Mutating a minibinder against a YtkA-like domain-containing protein

The target is a YtkA-like domain-containing protein from the Rhizobium/Agrobacterium group. Its site consists of hydrophobic side chains on beta strands, bordered by loops with exposed backbone and polar groups.

Target sequence, possibly one domain of the protein: MNRTLSSGRAVLLLGLLAMNPVSAGAAAQDYEFTLLKSDIRQSRNAMVELRMTDRRSGAPVSDAIIFNTALDMAPDGMPDMGAAIEPVGSSEPGVYHFKADLSMAGGWRLRIGVMIQGEPEPVERDLILKVSP

Starting minibinder, 74 residues: QSFDERIRYLYRLLLEQSISIENAIRNIKDEEALLEFIKRFLKIRVRDVGDITDELIDRVAREFIKEHRKELSQ

Here is the predicted structure of the unmutated complex.
Amino acid sequence: MNRTLSSGRAVLLLGLLAMNPVSAGAAAQDYEFTLLKSDIRQSRNAMVELRMTDRRSGAPVSDAIIFNTALDMAPDGMPDMGAAIEPVGSSEPGVYHFKADLSMAGGWRLRIGVMIQGEPEPVERDLILKVSP
Amino acid sequence: QSFDERIRYLYRLLLEQSISIENAIRNIKDEEALLEFIKRFLKIRVRDVGDITDELIDRVAREFIKEHRKELSQ
Repeated sequence: MNRTLSSGRAVLLLGLLAMNPVSAGAAAQDYEFTLLKSDIRQSRNAMVELRMTDRRSGAPVSDAIIFNTALDMAPDGMPDMGAAIEPVGSSEPGVYHFKADLSMAGGWRLRIGVMIQGEPEPVERDLILKVSP
Repeated sequence: QSFDERIRYLYRLLLEQSISIENAIRNIKDEEALLEFIKRFLKIRVRDVGDITDELIDRVAREFIKEHRKELSQ
């Protein structure tokens, strides 16, 4: 009397395997993303500087590849108000520079996607800027 | 739209991140891992762009690594 066992277990096992993987948030916990200045004077050519650090060691993350960046005014309730931002060169390990059009004062959200060597998933972060007149 | 324009576009994407990509080239010793890291960067950047194939991405990544290793080796 073995008719009830073989089919049910296989289906359950396949279902559990199909639910993985979802762990992008875990990688973000291992890294610190810090704006060197989070309060920036209004400028069409603002310098935005980001430091990436491995939280466990305190070491700079010098080999990250930033695969996208975006700015919007979601902190001020205007998520459709965007601004130009582009990467620029930096020689300081773990520090990444951008030029940004921050010509409108207020609260800004910087959205960053990065690839870090040794991490299977990209790390994404939202950072808050305050732009002052 | 042309084949040459797509190659130039992919090269420009790599050059925009040249500091971080040069560090990856310098720090990642496993050649297969390095290639896959650079290819993954390109795939993410072009995921919404039609007409860019995995073959083209592989070709550009390999050529970029080759040229930059020659420059870094001094």

At the start, binder helix 1 lays Gln17, Ser20 and Ile21 against target Ile65, while helix 2 covers target Ile65, Phe67 and Met115 with Phe37, Phe41 and Ile44. Binder Asn23 and Arg40 hydrogen-bond to the backbone of the flanking target loops. All structures and binding effects here are computed and would need confirming by experiment. Every mutation is in the binder, and each variant is built from and compared with the incumbent, the best design so far.

1. Predicted binding of the target deteriorates after Ile19Ser and Ile44Val. In the incumbent, binder Ile19 rests on target Gly89 and Ser90, and binder Ile44 on target Phe67 and Met115. Both mutations remove hydrophobic surface, a plausible cost, but the variant cannot be placed reliably enough to check. The starting design remains the incumbent.

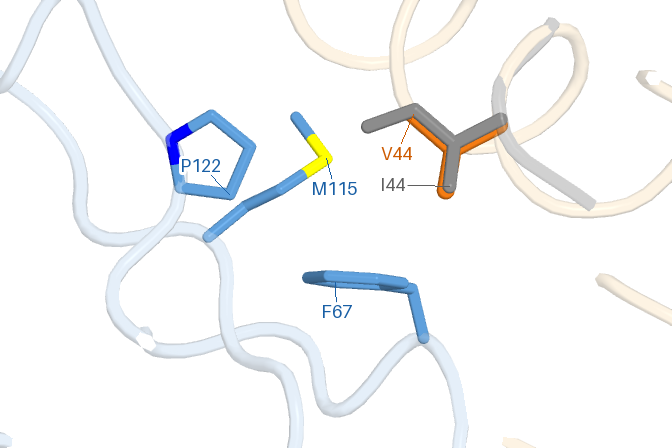
Ile44Val is overlaid on the earlier pose, with the old side chain in gray, the new one in orange, and target Phe67, Met115 and Pro122 in blue. Each close-up shows one of several predicted models, with close polar atoms joined by dashes; the text counts only contacts that most of the models share.

2. In simulations of the complex, the Gln17Val and Ser73Ala variant is predicted to bind more favorably than the incumbent. Binder Gln17 touches target Ile65 and Ile66 and hydrogen-bonds to the Ile66 backbone, whereas Val17 sits against target Ile65 and Phe67. Binder Arg45 also loses its bond to the target Phe67 backbone. Position 73, in helix 3, has no lasting target contact in either form, so hydrophobic packing at 17 is the likelier cause, though it is not isolated. Both mutations are carried forward.

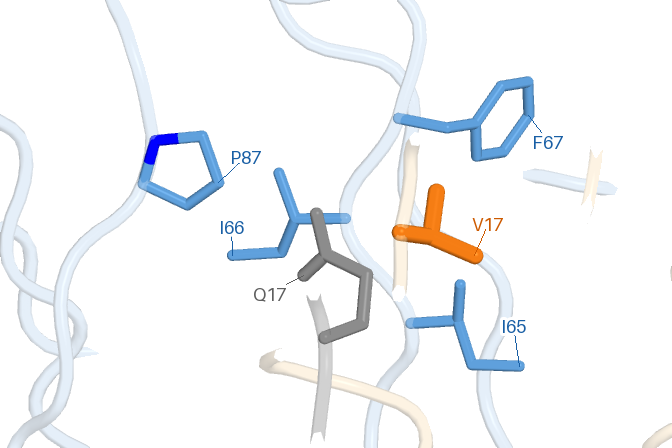
Gln17Val is shown beside target Ile65, Ile66, Phe67 and Pro87.

3. With Ile21His and Arg40Pro in place, predicted binding is far weaker than for the incumbent. Binder Ile21 lies against target Ile65 beforehand, and binder Arg40 against target Met115; the variant has no trustworthy pose. Proline may disrupt helix 2, and histidine may be too polar for its hydrophobic neighbor. Neither mutation is kept.

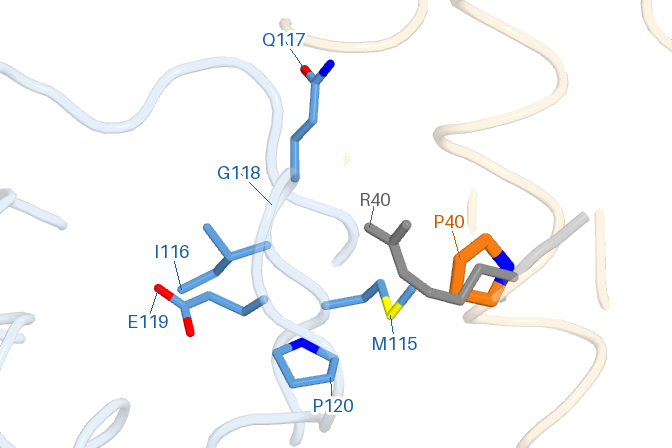
Arg40Pro is overlaid on the earlier pose, beside target Met115 through Pro120.

4. Computed binding remains comparable after Ile7Leu, Ile44Leu and Lys70Ala. Binder positions 7 and 70 make no steady contact with the target before or after. Leu44 keeps the contact of Ile44 with target Pro122 but trades Met115 for Phe67, and binder Phe37 picks up target Asp63. Exchanging similarly sized hydrophobic side chains seems to matter little here, and the incumbent stays.

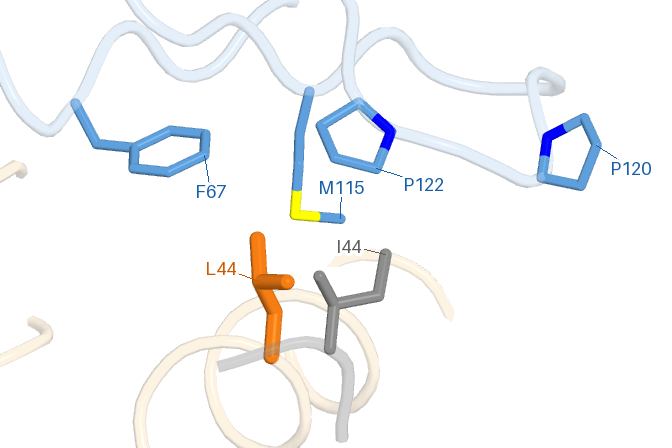
Ile44Leu is shown with target Phe67, Met115, Pro120 and Pro122.

5. In the modelled complex, the Ala24Val variant is predicted to bind far more favorably than the incumbent. Ala24, in binder helix 1, only grazes target Asp63. Valine packs against it, and binder Phe37 gains contact with it too. The added methyl groups probably fill a gap at the edge of the site. This single mutation accounts for the gain and is carried forward.

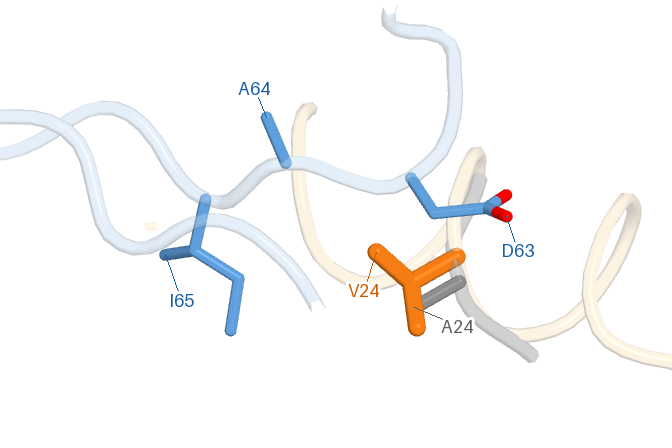
Ala24Val is shown with target Asp63, Ala64 and Ile65.

6. With Ile21Met, Ile28Tyr and Arg45Phe in place, binding is predicted to be far weaker than for the incumbent. Binder Met21 still meets target Ile65. In the binder loop, Tyr28 keeps target Asp63 and Gln117 and adds a hydrogen bond to Gln117, while binder Phe45 keeps target Phe67 and adds target Leu16. However, the pose shifts, and binder Arg40 leaves target Pro120 to bond with the Glu119 backbone. Binder Phe37 loses target Asp63. The new side chains may force a poorer overall fit, and none is kept.

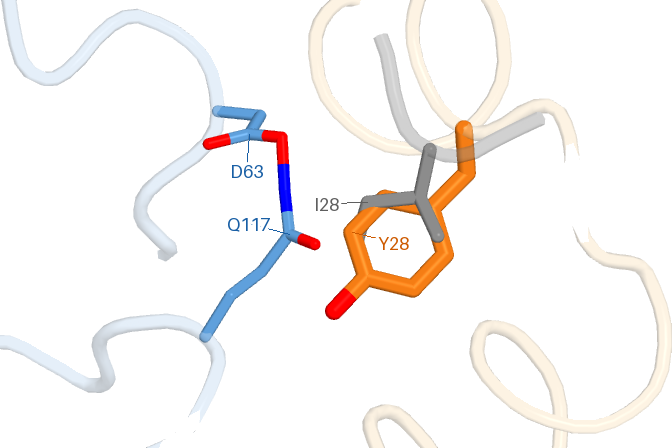
Ile28Tyr is shown near target Asp63 and Gln117, with the old binder overlaid on the new pose.

7. Predicted binding deteriorates sharply after Phe37Tyr. Binder Phe37 contacts target Asp63, Ile65, Met115, Ile116 and Gln117. Tyrosine keeps that packing except on Asp63, and hydrogen-bonds to the backbone of target Asp63, Met115 and Gln117. Nearby, binder Arg40 gains a bond to the target Glu119 backbone but stops packing against Pro120, and binder Phe41 reaches target Met115. These contacts do not explain the loss, although burying a hydroxyl may cost more than its bonds return in this setting. The incumbent stays.

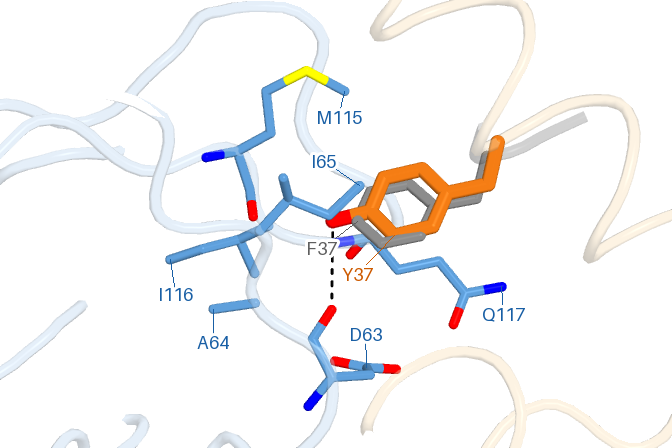
Phe37Tyr is shown with target Asp63 through Ile65 and Met115 through Gln117.

8. In simulations, the variant with Ile19Val, Ile44Phe and Arg45Met is predicted to bind more favorably than the incumbent. Binder Val19 keeps target Pro87 and adds Val88. Binder Phe44 adds target Phe67 to Met115 and Pro122, and Met45 keeps the Phe67 contact without arginine's charge. Binder Arg40 moves its backbone bonding from target Pro120 to Ile116 and Glu119, and packing also changes at binder Ser20, Val24 and Phe37. Fuller coverage of the hydrophobic patch is a reasonable explanation, though no single mutation can be credited. All three are carried forward.

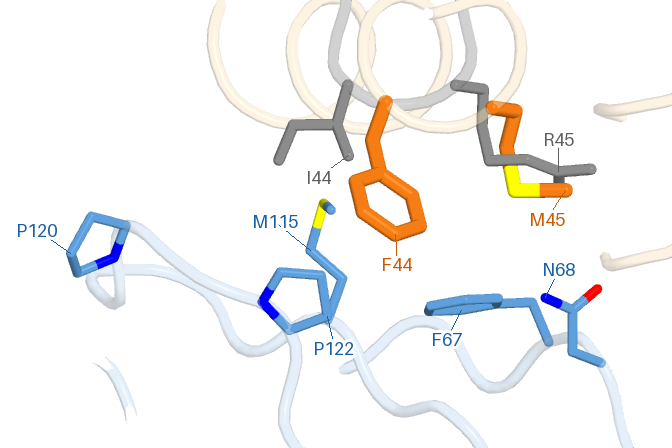
Ile44Phe and Arg45Met are shown with target Phe67, Asn68, Met115, Pro120 and Pro122.

9. With Val24Arg and Ile28His in place, modelled binding is weaker than for the incumbent. Binder Arg24 keeps target Asp63, loses Ala64 and hydrogen-bonds to Gln117. His28 gives up the contacts of Ile28 with target Asp63 and Gln117, and the pose shifts. Compact hydrophobic side chains seem to suit this edge better, even though arginine complements aspartate in charge. Neither mutation is kept.

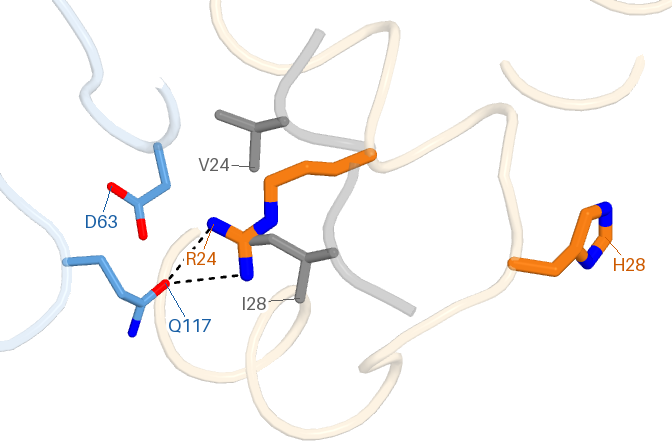
Val24Arg and Ile28His are shown near target Asp63 and Gln117, with the old binder overlaid on the new pose.

10. Computed binding deteriorates greatly after Val17Glu, Arg40Asn and Met45Trp. Binder Glu17 keeps target Phe67 but loses Ile65. The short Asn40 scarcely reaches target Met115 and lacks arginine's bonds to the Ile116 and Glu119 backbone, while binder Trp45 stays on target Phe67. A charge beside the hydrophobic patch and a lost hold on the loop could both contribute. The incumbent stays.

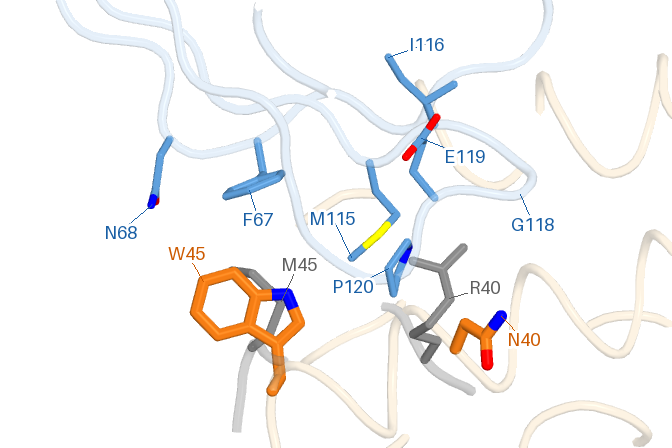
Arg40Asn and Met45Trp are shown with target residues including Phe67, Met115, Ile116 and Glu119.

11. In the simulated complex, the Phe37Tyr and Arg40Gln variant is predicted to bind more favorably than the incumbent. Binder Tyr37 keeps phenylalanine's packing and again bonds to the backbone of target Asp63, Met115 and Gln117. Gln40 retains arginine's contact with target Met115 and its backbone bonds to Ile116 and Glu119, and adds Gly118. Binder Asn23 also bonds to the target Ser62 backbone. Given variant 7, the value of tyrosine appears to depend on its surroundings, which now include Gln40 and the mutations of variant 8; alternatively, Gln40 may supply the gain. Both mutations are carried forward.

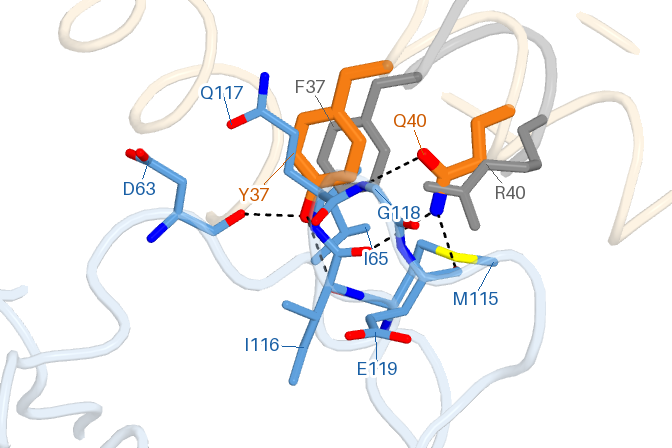
Phe37Tyr and Arg40Gln are shown with target Asp63, Ile65 and Met115 through Glu119.

12. With Val24Tyr, Ile28Glu and Tyr37Gly in place, expected binding is far weaker than for the incumbent. Binder Tyr24 still meets target Asp63, but Glu28 loses that contact, perhaps through charge repulsion. Gly37 only brushes target Ile65 and Gln117, without tyrosine's packing or hydrogen bonds. Removing the ring probably leaves a hollow in the interface and may loosen helix 2. None of these mutations is kept.

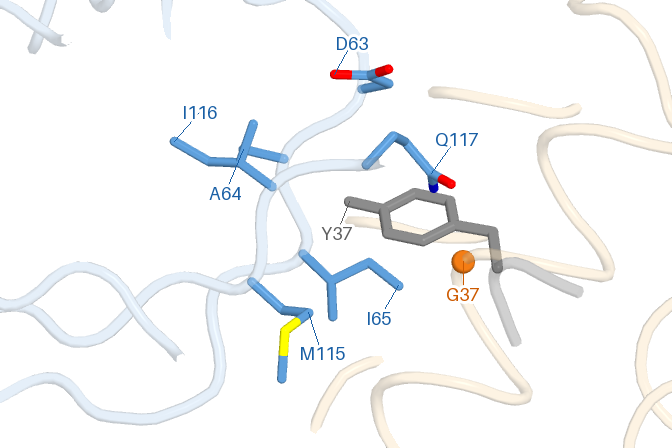
Tyr37Gly is shown with target Asp63 through Ile65 and Met115 through Gln117.

13. Predicted binding remains comparable after Phe44Trp. Like Phe44, binder Trp44 covers target Met115 and Pro122, but it exchanges target Phe67 for Glu121. The site appears to have room for the larger ring without rewarding it. The incumbent keeps Phe44.

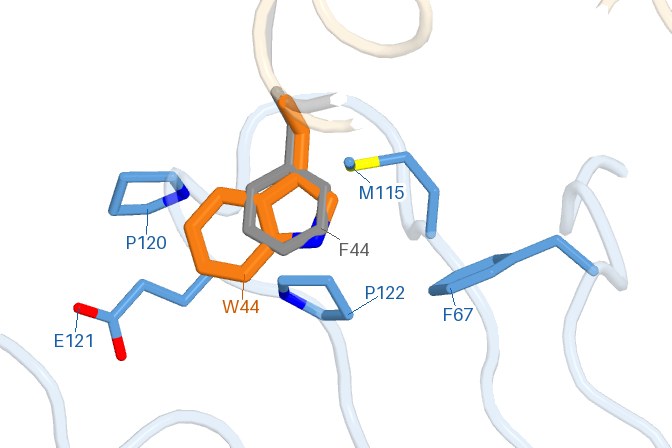
Phe44Trp is shown with target Phe67, Met115 and Pro120 through Pro122.

14. In simulations, the variant with Val17Ile, Tyr37Ile and Phe44Ser is predicted to bind far less favorably than the incumbent. The original binder residues together cover target Ile65, Phe67, Met115 and Pro122, and Tyr37 also bonds to target backbone. No reliable pose emerges, so the new contacts are unknown, but losing both aromatic rings is a likely cost. The incumbent stays.

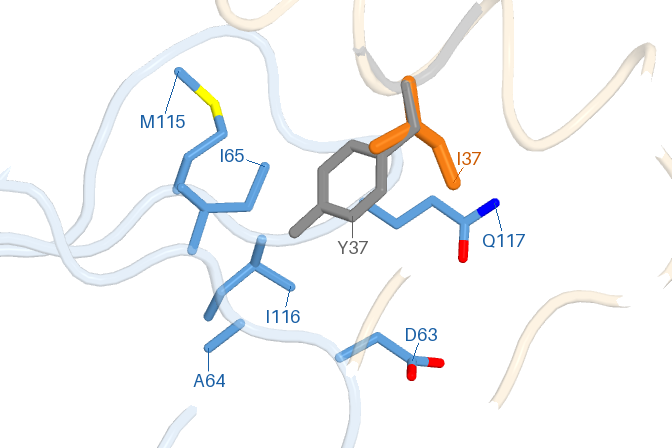
Tyr37Ile is overlaid on the earlier pose, beside target Asp63 through Ile65 and Met115 through Gln117.

15. With Asn23His, Ala33Ser and Phe44Glu in place, computed binding is far weaker than for the incumbent. Beforehand, binder Asn23 bonds to the target Ser62 backbone, Ala33 just reaches target Gln117, and Phe44 spans target Phe67, Met115 and Pro122. The variant's placement is uncertain. A carboxylate would be expected to suit that hydrophobic patch poorly, though the other mutations may contribute. None is kept.

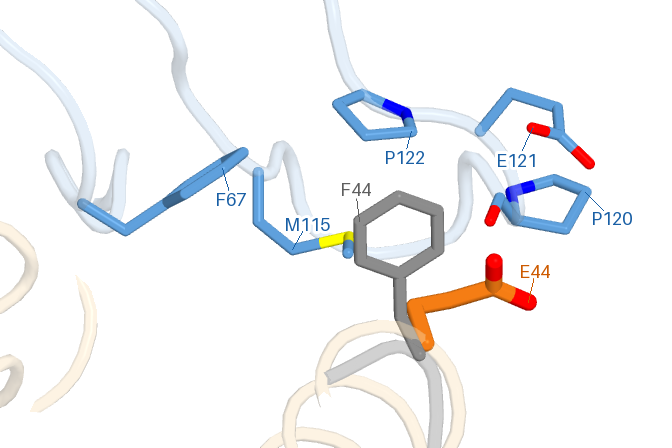
Phe44Glu is overlaid on the earlier pose, beside target Phe67, Met115 and Pro120 through Pro122.

16. Modelled binding deteriorates after Ile21Thr and Tyr37Phe. Binder Thr21 still touches target Ile65 but is smaller and more polar than isoleucine. Phe37 keeps the ring contacts and packs against target Asp63, but loses tyrosine's bonds to target backbone. Binder Asn23 also loses its bond to target Ser62. The result fits a useful hydroxyl at 37 in this background, although Thr21 could equally be responsible. The incumbent stays.

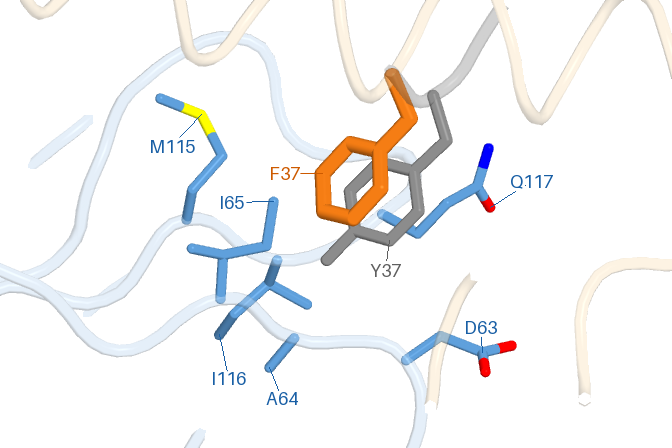
Tyr37Phe is shown with target Asp63 through Ile65 and Met115 through Gln117.

The best design overall is variant 11, which carries Gln17Val, Ile19Val, Ala24Val, Phe37Tyr, Arg40Gln, Ile44Phe, Arg45Met and Ser73Ala. It is predicted to bind far better than the starting design, and its interface is modelled with confidence.

Final sequence: QSFDERIRYLYRLLLEVSVSIENVIRNIKDEEALLEYIKQFLKFMVRDVGDITDELIDRVAREFIKEHRKELAQ

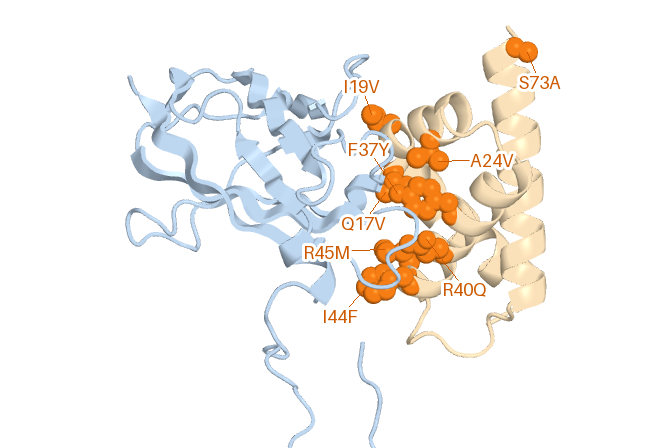
The whole final complex is shown with the target in pale blue, the binder in pale orange, and side chains that differ from the start as orange spheres.

The predictions favor a binder that covers target Ile65, Phe67, Met115 and Pro122 with hydrophobic side chains: Val17 and Ile21 from helix 1, and Phe41, Phe44 and Met45 from helix 2, with tryptophan comparable at 44. Beside target Asp63, they favor compact, branched residues at binder positions 24 and 28, and valine at 24 gives the clearest individual gain. Binder Ser20 and Asn23 add hydrogen bonds to target backbone.

At binder position 37 they favor an aromatic ring, and at 40 a polar side chain long enough to reach the backbone of the target loop from Ile116 to Glu119. Tyr37 belongs to the best design alongside Gln40, but fares far worse than phenylalanine in an earlier background with Arg40, so extra hydrogen bonds alone do not ensure stronger predicted binding. The changes to avoid, all inferred from combined mutations, are acidic residues at binder positions 17 or 44, polar residues at 21, bulky or charged replacements at 24 and 28, loss of the ring at 37, and proline or asparagine at 40.